# Design review: a helical minibinder against a DUF7575 protein

The target was a DUF7575 domain-containing protein from an Actinomycetes bacterium, and the sequence used may represent a single domain.

Target sequence: MARCARCGGQVDERYRFCPWCAARQRSKIVEFFSPHPRDAGKALRVSRYLTDDPHVRFSVWNETGTAESAVSLTQQEAVRLARFLKPVRPPVSLRAVARQAVGRRRLRRPTRTG

Starting binder, 91 residues: GNMSKKSRKKLLKSISRKVKRMIIIAEMAVDALKEDEDPKDFLEELKALEKRVEKLLKSNASESQVKKVYKYFKKLEGEVKKYAEFVRNQQ

Predicted complex (target, then binder):
Amino acid sequence: MARCARCGGQVDERYRFCPWCAARQRSKIVEFFSPHPRDAGKALRVSRYLTDDPHVRFSVWNETGTAESAVSLTQQEAVRLARFLKPVRPPVSLRAVARQAVGRRRLRRPTRTG
Amino acid sequence: GNMSKKSRKKLLKSISRKVKRMIIIAEMAVDALKEDEDPKDFLEELKALEKRVEKLLKSNASESQVKKVYKYFKKLEGEVKKYAEFVRNQQ
């Protein structure tokens, strides 16, 4: 039992959003990420805490629905991780080779000896 | 613009159908994450939305009421998509 800080409406404390104005109610945001097929059967849960001590917690969940391990990053480290995860362009030589192959339409495939 | 009574009911029926599907996904997430209370709380939030939409369908819901519930529904729909991907990959 709480009141929405944005509109004053009565909101269940468990709700993620205010039913009346749709404002976010919780100081915790959770996202699930599917693993690479190498790690099939696991899931990465990421929680962002928007509290006075902001931080991000990562946890690995197994097929039985329990957490195997977890670690929290400070806000500073979470920002650094976000920058690290931004896409990296392939090396220029690889892009140049790919452009040449498409333009020539004579790409030879390696022969496999079985 | 001003929504007609027929348009408001049509939108509410669409929301109702989608919320029912969202509840199924949330139930699957609860089963897949048995030790996590977060999906259970979310399922209760979705069930409350379902009841609210059914009530609005049985009443002469105003344009304002429909717009507010639609905005709220879109927020919960976005959260369900996070679980939908996860649940699919657990099968």

The site had two parts. A target loop from R14 to A22 offered backbone hydrogen-bonding groups, the charge of R16 and the ring of F17. Beside it, the target's strands displayed the aromatic F32 and W61 and the basic R45. The binder met this surface with helices 2 and 3 and the loop preceding helix 2.

All structures and binding effects described here were computed, and none was tested experimentally. Each variant was built on the current lead and compared with it, beginning with the starting design.

## The target's loop and the neighboring basic patch

Owing to D36I in the binder's loop and Y72H in helix 3, the complex was predicted to weaken. D36 had formed a salt bridge with target R45 and rested against W61, whereas isoleucine touched only target F32. Y72 had covered target F17, C18 and P19, and the smaller histidine kept only P19. The backbone hydrogen bond from binder E35 to target G65 also disappeared. Either swap could have been responsible.

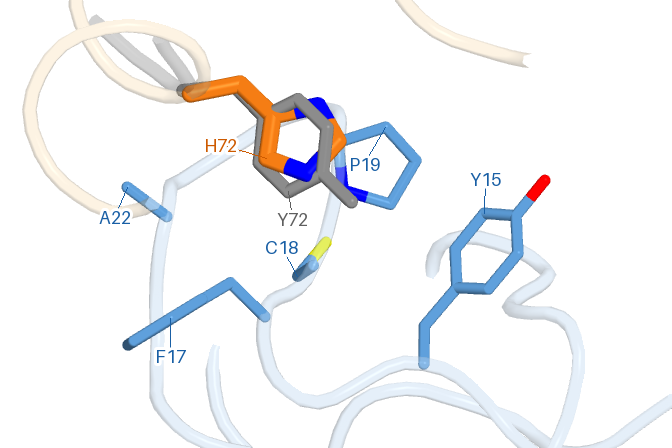
Y72H near target F17, C18 and P19, with the old side chain in gray, the new one in orange and target residues in blue. Each close-up shows one of several predicted models, with close polar atoms joined by dashes; the discussion ignores those that don't recur across predictions.

The binder with E45K in helix 2 and Y72W was predicted to underperform the current lead by a wide margin. It found no reliable placement on the target. E45 had hydrogen-bonded to the backbone of target R16 and F17, and lysine cannot replace a carboxylate as an acceptor. That was a plausible cause, although the bulkier tryptophan may also have fitted poorly.

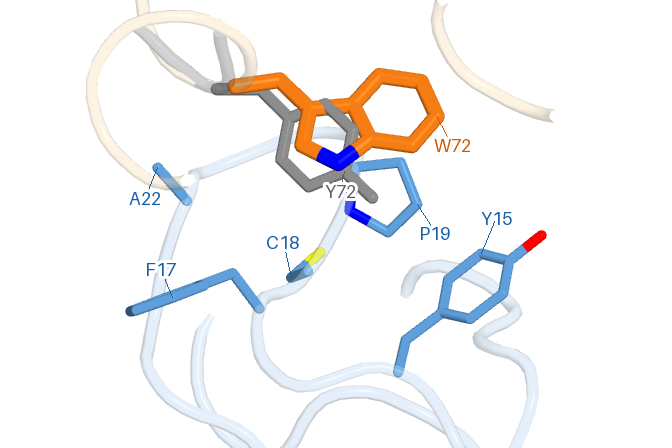
Y72W laid onto the earlier design's pose, beside target Y15, F17 and P19.

The predicted affinity of the variant with D38Q and A48I, both in helix 2, came out far behind the current lead. Its bound position was too uncertain to interpret. Neutral glutamine could not have kept the salt bridges from D38 to target R16 and R26, while isoleucine added bulk where A48 had only grazed target Y15.

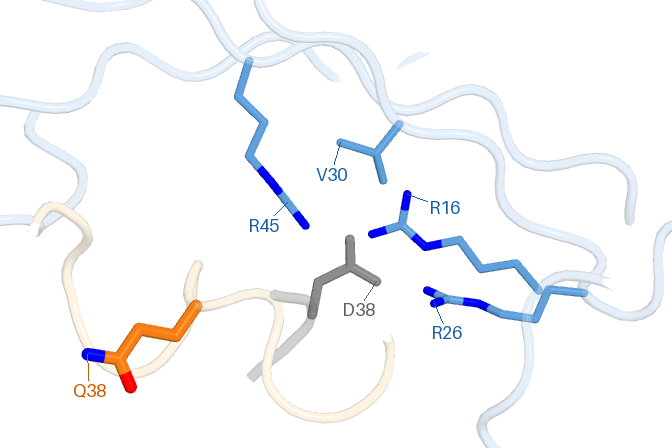
D38Q superimposed on the earlier design's pose, with target R16, R26, V30 and R45.

With D38E in helix 2 and N89L in helix 3, the modeled complex strengthened. Glutamate kept the salt bridges to target R16 and R26 and also reached K28 and V30. Leucine gave up the hydrogen bond from N89 to target S34 and made only glancing contact. A longer acid reaching further into the basic patch seemed the likelier benefit, though the swaps were not separated. This variant became the current lead.

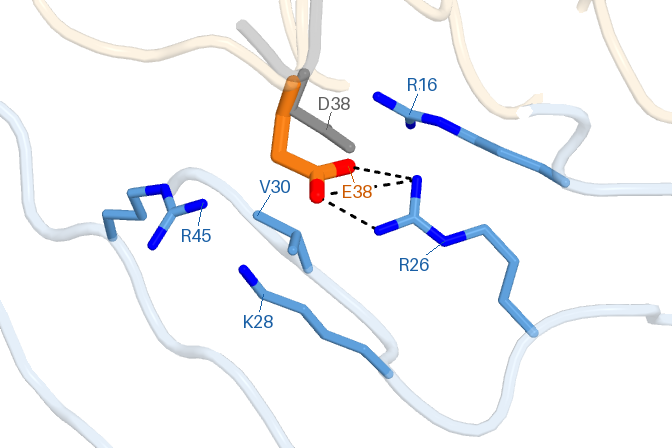
D38E among target R16, R26, K28, V30 and R45.

The binder with D36E in the loop and R52V in helix 2 was expected to bind less well than the current lead. E36 preserved the contacts with target R45 and W61. R52 had hydrogen-bonded to the backbone of target P19 and leaned on W20, and the short valine reached neither. The binder's loop also lost its backbone bonding to target G65. New salt bridges elsewhere apparently did not compensate.

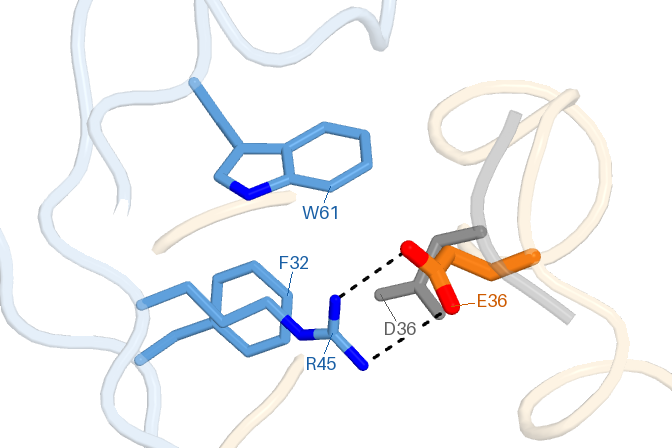
D36E beside target F32, R45 and W61.

Set against the current lead, the variant with F42L in helix 2 and L89G in helix 3 came out ahead in predicted affinity. L42 lay against target R16 as phenylalanine had, and G89 made no lasting contact. Binder E38 gained a backbone hydrogen bond to target R16, while the binder's loop shed some contacts. The smaller leucine may have let that arginine settle better, but the contacts explained the gain only partly. Both swaps were carried forward.

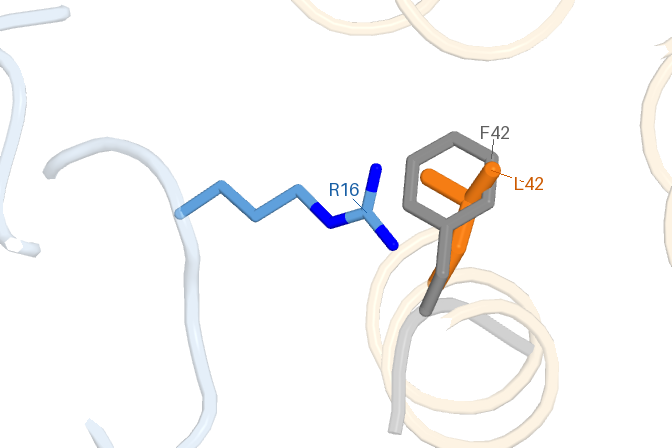
F42L next to target R16.

## The binder's loop and the target's aromatic patch

Owing to D36I in the loop and Q90I at the end of helix 3, the complex was predicted to weaken sharply. I36 touched target F32 and W61 but gave up the salt bridge to R45, and I90 met target G41. Binder L33 lost target W61, binder E38 lost target R26, and binder K82 lost its hydrogen bond to the backbone of target V30. The added hydrophobic contact seemed a poor exchange.

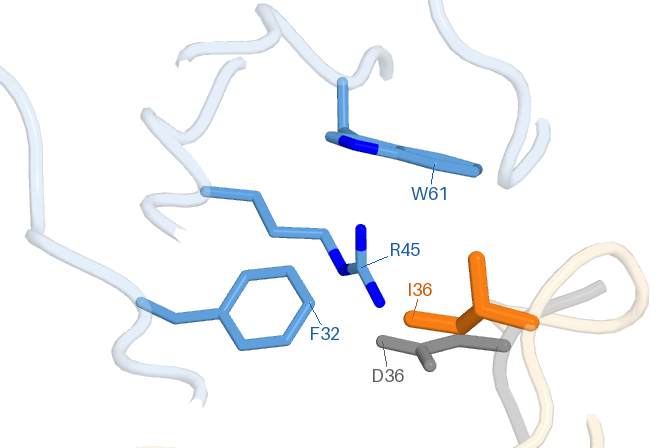
D36I with target F32, R45 and W61.

The binder with K68W and Y83I, both in helix 3, roughly matched the current lead in predicted binding. W68 rested on target C21, where lysine had only brushed W20, and I83 kept the tyrosine's contact with target F32. Gains and losses elsewhere may have canceled out: binder E38, for example, picked up target F32 as binder L33 left it. Neither swap was retained.

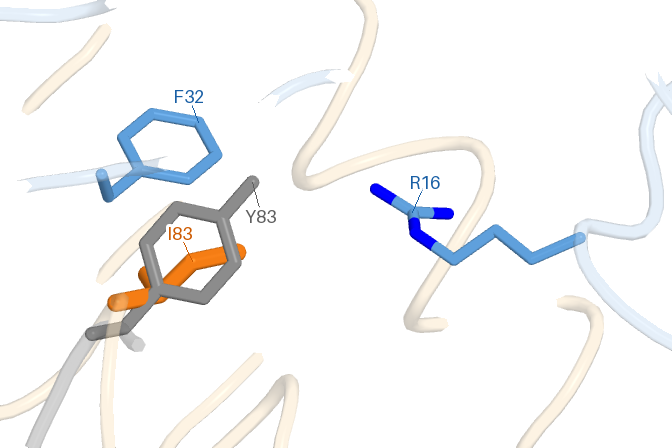
Y83I near target R16 and F32.

The computed affinity of the variant with S7E in helix 1 and E35K in the loop came out about even with the current lead. Position 7 had no sustained contact in either form. K35 kept the backbone hydrogen bond to target G65 and the contact with T66, and binder K34 also bonded to G65. The charge reversal at 35 was probably tolerated because its hydrogen bond used the main chain. The current lead stayed unchanged.

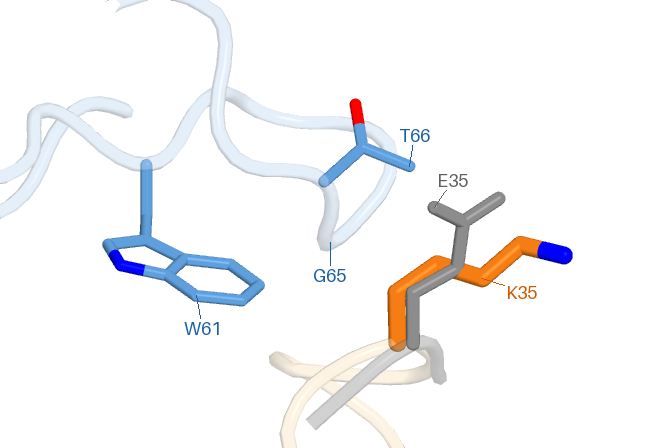
E35K alongside target W61, G65 and T66.

With E35L in the loop and E45V in helix 2, the complex was predicted to become much weaker. No dependable binding arrangement emerged. Leucine could in principle have kept the backbone bond at 35, but valine could not reproduce the hydrogen bonds from E45 to target R16 and F17. Together with the E45K variant, this pointed to E45 as an anchor, although it was never changed alone.

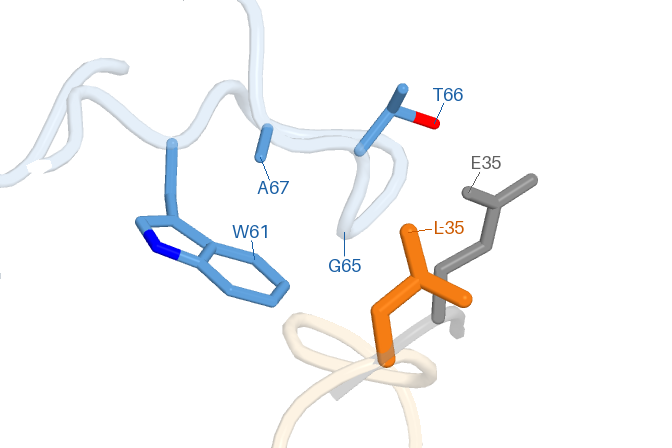
E35L laid onto the earlier design's pose, near target W61, G65, T66 and A67.

## The junction of the binder's loop and helix 2

The binder with L33G and E38N was predicted to fall far short of the current lead. Glycine removed the side chain that had nestled against target F32 and W61. N38 still hydrogen-bonded to target R16 but lacked the charge for the salt bridges to R16, R26, K28 and R45. The binder shifted on the target, plausibly because hydrophobic and electrostatic support were removed together.

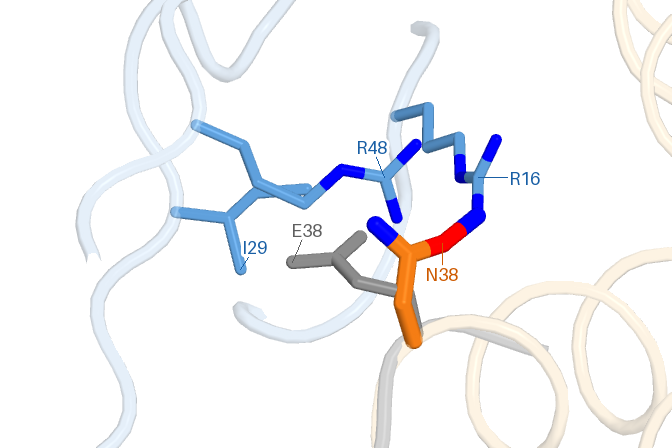
E38N with target R16, I29 and R48, the old binder laid onto the new pose.

The predicted affinity of the variant with P39D in helix 2 and L76W in helix 3 came out far behind the current lead. Proline had scarcely met target R16, whereas D39 formed salt bridges with R16 and R45. W76 kept the leucine's contact with target F17 and added R16. However, binder E38 lost its bonds to that arginine, and binder L33 left target F32. The new contacts appeared to displace more useful ones.

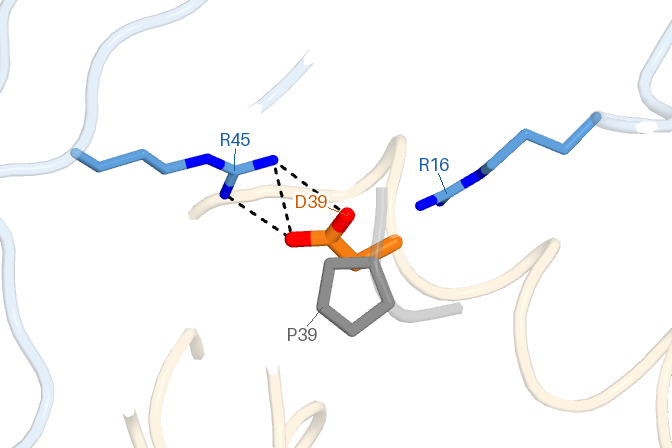
P39D with target R16 and R45, the old binder superimposed on the new pose.

Owing to the loop swaps E35K and D36F, the modeled complex strengthened. F36 exchanged the aspartate's salt bridge for contact across target F32, R45 and W61, a setting suited to a flat ring that can lie against both aromatics and arginine. K35 hydrogen-bonded to the backbone of target T64. In helix 3, F86 gained target F33 and S34, and Q90 bonded to S34, although binder E38 lost its salt bridges to target R16 and R26. The earlier even result with E35K suggested, without proving, that D36F mattered more. Both swaps entered the current lead.

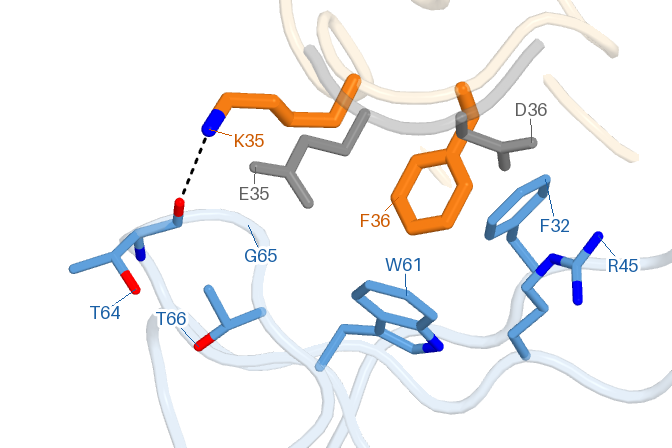
D36F and E35K against target F32, R45, W61, T64, G65 and T66.

## The face of the target's strands

The binder with E38D in helix 2 and F86I in helix 3 was expected to underperform the current lead severely. The shorter acid kept its backbone bond to target R16 but traded V30 and R45 for R26. F86 had spanned target F32, F33, S34 and A43, whereas isoleucine reached only F32. The binder moved and lost its hydrogen bonds to target T64 and S34. Reduced reach at either position could have contributed.

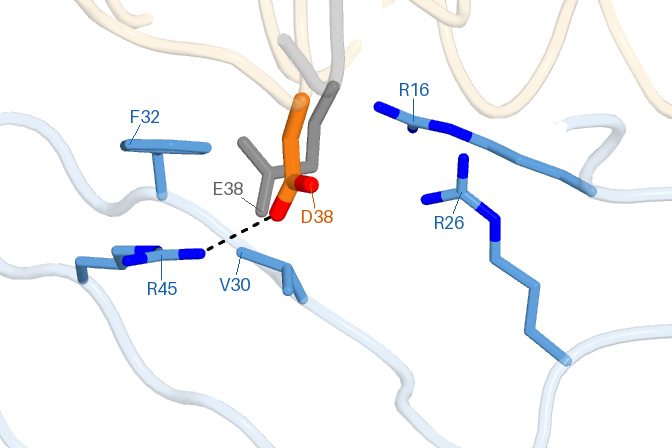
E38D among target R16, R26, V30, F32 and R45.

In computed affinity, the variant with F36I and F86Q trailed the current lead by a long way. I36 retained only target F32, and the polar Q86 merely skimmed target F32 and F33. The binder shifted, and its E38 lost the salt bridge to target R45. Every variant with isoleucine at 36 had fared poorly, suggesting that hydrophobicity alone was insufficient there, though each had carried a second swap.

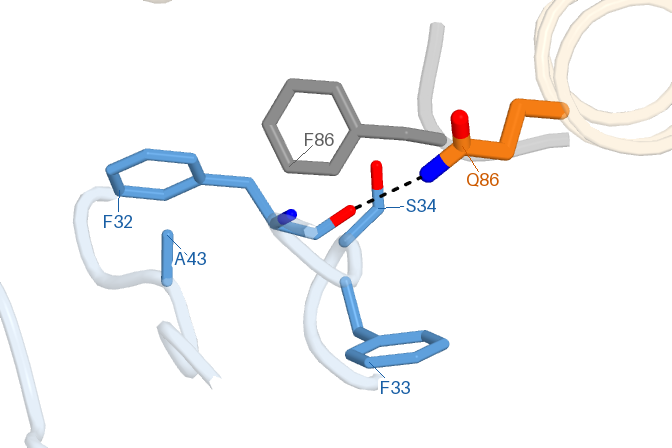
F86Q beside target F32, F33, S34 and A43.

With F36D and E38D, which restored the starting aspartates, the complex was predicted to weaken greatly. D36 regained its salt bridge to target R45 but lost F32, and D38 paired with target R26, K28 and R45 but lost V30. Binder F86 also came away from target F32 and F33. The extra charge pairs apparently could not replace close nonpolar contact, perhaps because exposed salt bridges compete with water.

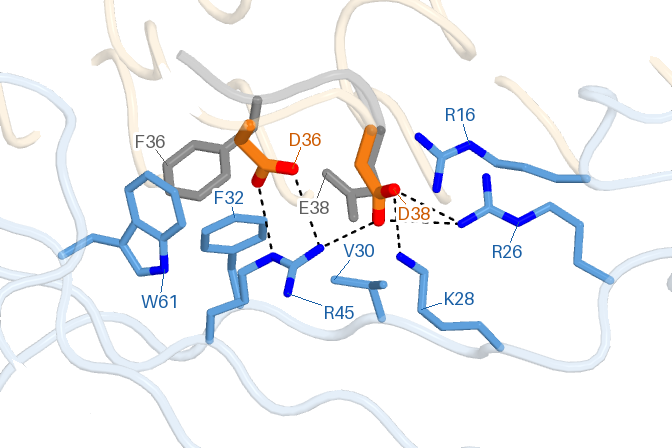
E38D and F36D with target R26, K28, V30, F32, R45 and W61.

## Helix 3 around target F17

The binder with K71Q and Y72L was predicted to bind far less well than the current lead. Q71 removed a positive charge near target R6 but loosened the contact with A22. L72 kept target F17 and P19 and exchanged C18 for A22. Farther away, binder K35 and Q90 lost their hydrogen bonds to target T64 and S34. The modest local changes did not readily explain so large a drop.

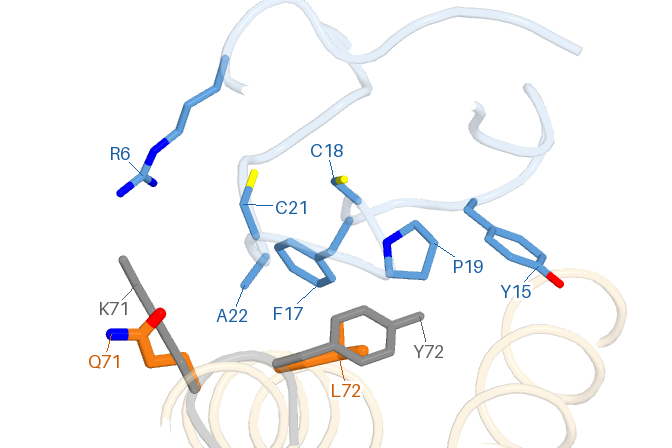
Y72L and K71Q near target R6, F17, C18, P19 and A22.

The predicted affinity of the variant with L33I in the loop and E79P in helix 3 came out far behind the current lead. No trustworthy bound structure was obtained. E79 had lain against target R16 and F17 and formed a salt bridge with R16. Proline removed that charge and probably distorted the helix, since it lacks the backbone NH needed for helical hydrogen bonding. L33I may also have disturbed the contact with target F32.

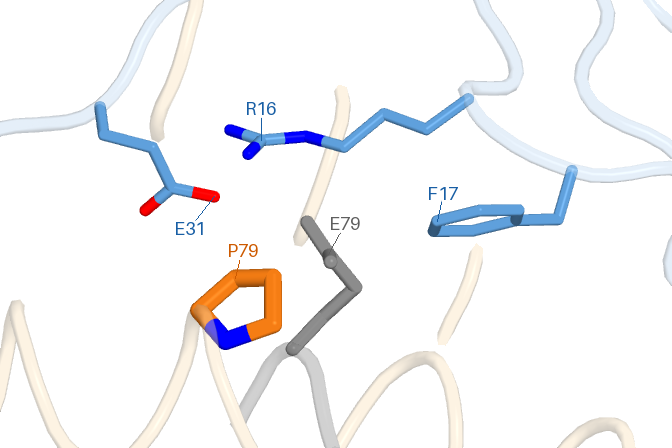
E79P with target R16, F17 and E31.

## The interface as a whole

The best design was the variant that added E35K and D36F to the earlier gains. It differed from the start by E35K, D36F, D38E, F42L and N89G, the last by way of leucine. It was predicted to bind far better than the starting design, and its interface was modeled with confidence.

Final sequence: GNMSKKSRKKLLKSISRKVKRMIIIAEMAVDALKKFEEPKDLLEELKALEKRVEKLLKSNASESQVKKVYKYFKKLEGEVKKYAEFVRGQQ

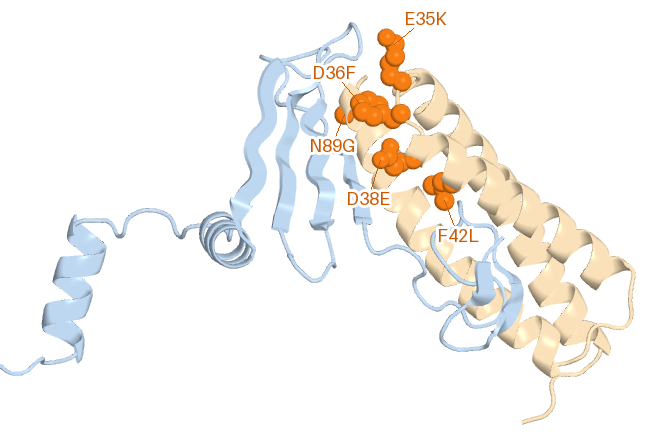
The whole final complex, with the target in pale blue, the binder in pale orange and side chains that differ from the start as orange spheres.

Because swaps came in pairs, preferences at single positions remained inferences. On the target's strands, the predictions favored broad aromatic side chains: binder F36 against target F32, R45 and W61, and binder F86 across target F32, F33, S34 and A43, with binder L33 adding hydrophobic support. At binder position 38 they favored glutamate, long enough to touch target V30 while pairing with nearby basic residues.

Along the target's loop, they favored keeping binder E45 and R52 as hydrogen-bond partners for the backbone, binder Y72 over target F17 to P19, and binder L42 and E79 against target R16. Binder positions 7, 68, 83 and 89 appeared more tolerant, and 35 accepted either charge.

The predictions argued against removing the acid at binder position 38 or 45, placing isoleucine at 36, replacing Y72 or F86, stripping the side chain from 33, or putting proline inside helix 3. They also gave no support to adding acids merely because the site was basic, and favored designs that kept the hydrogen bonds to the target's loop backbone while covering its aromatic patch closely.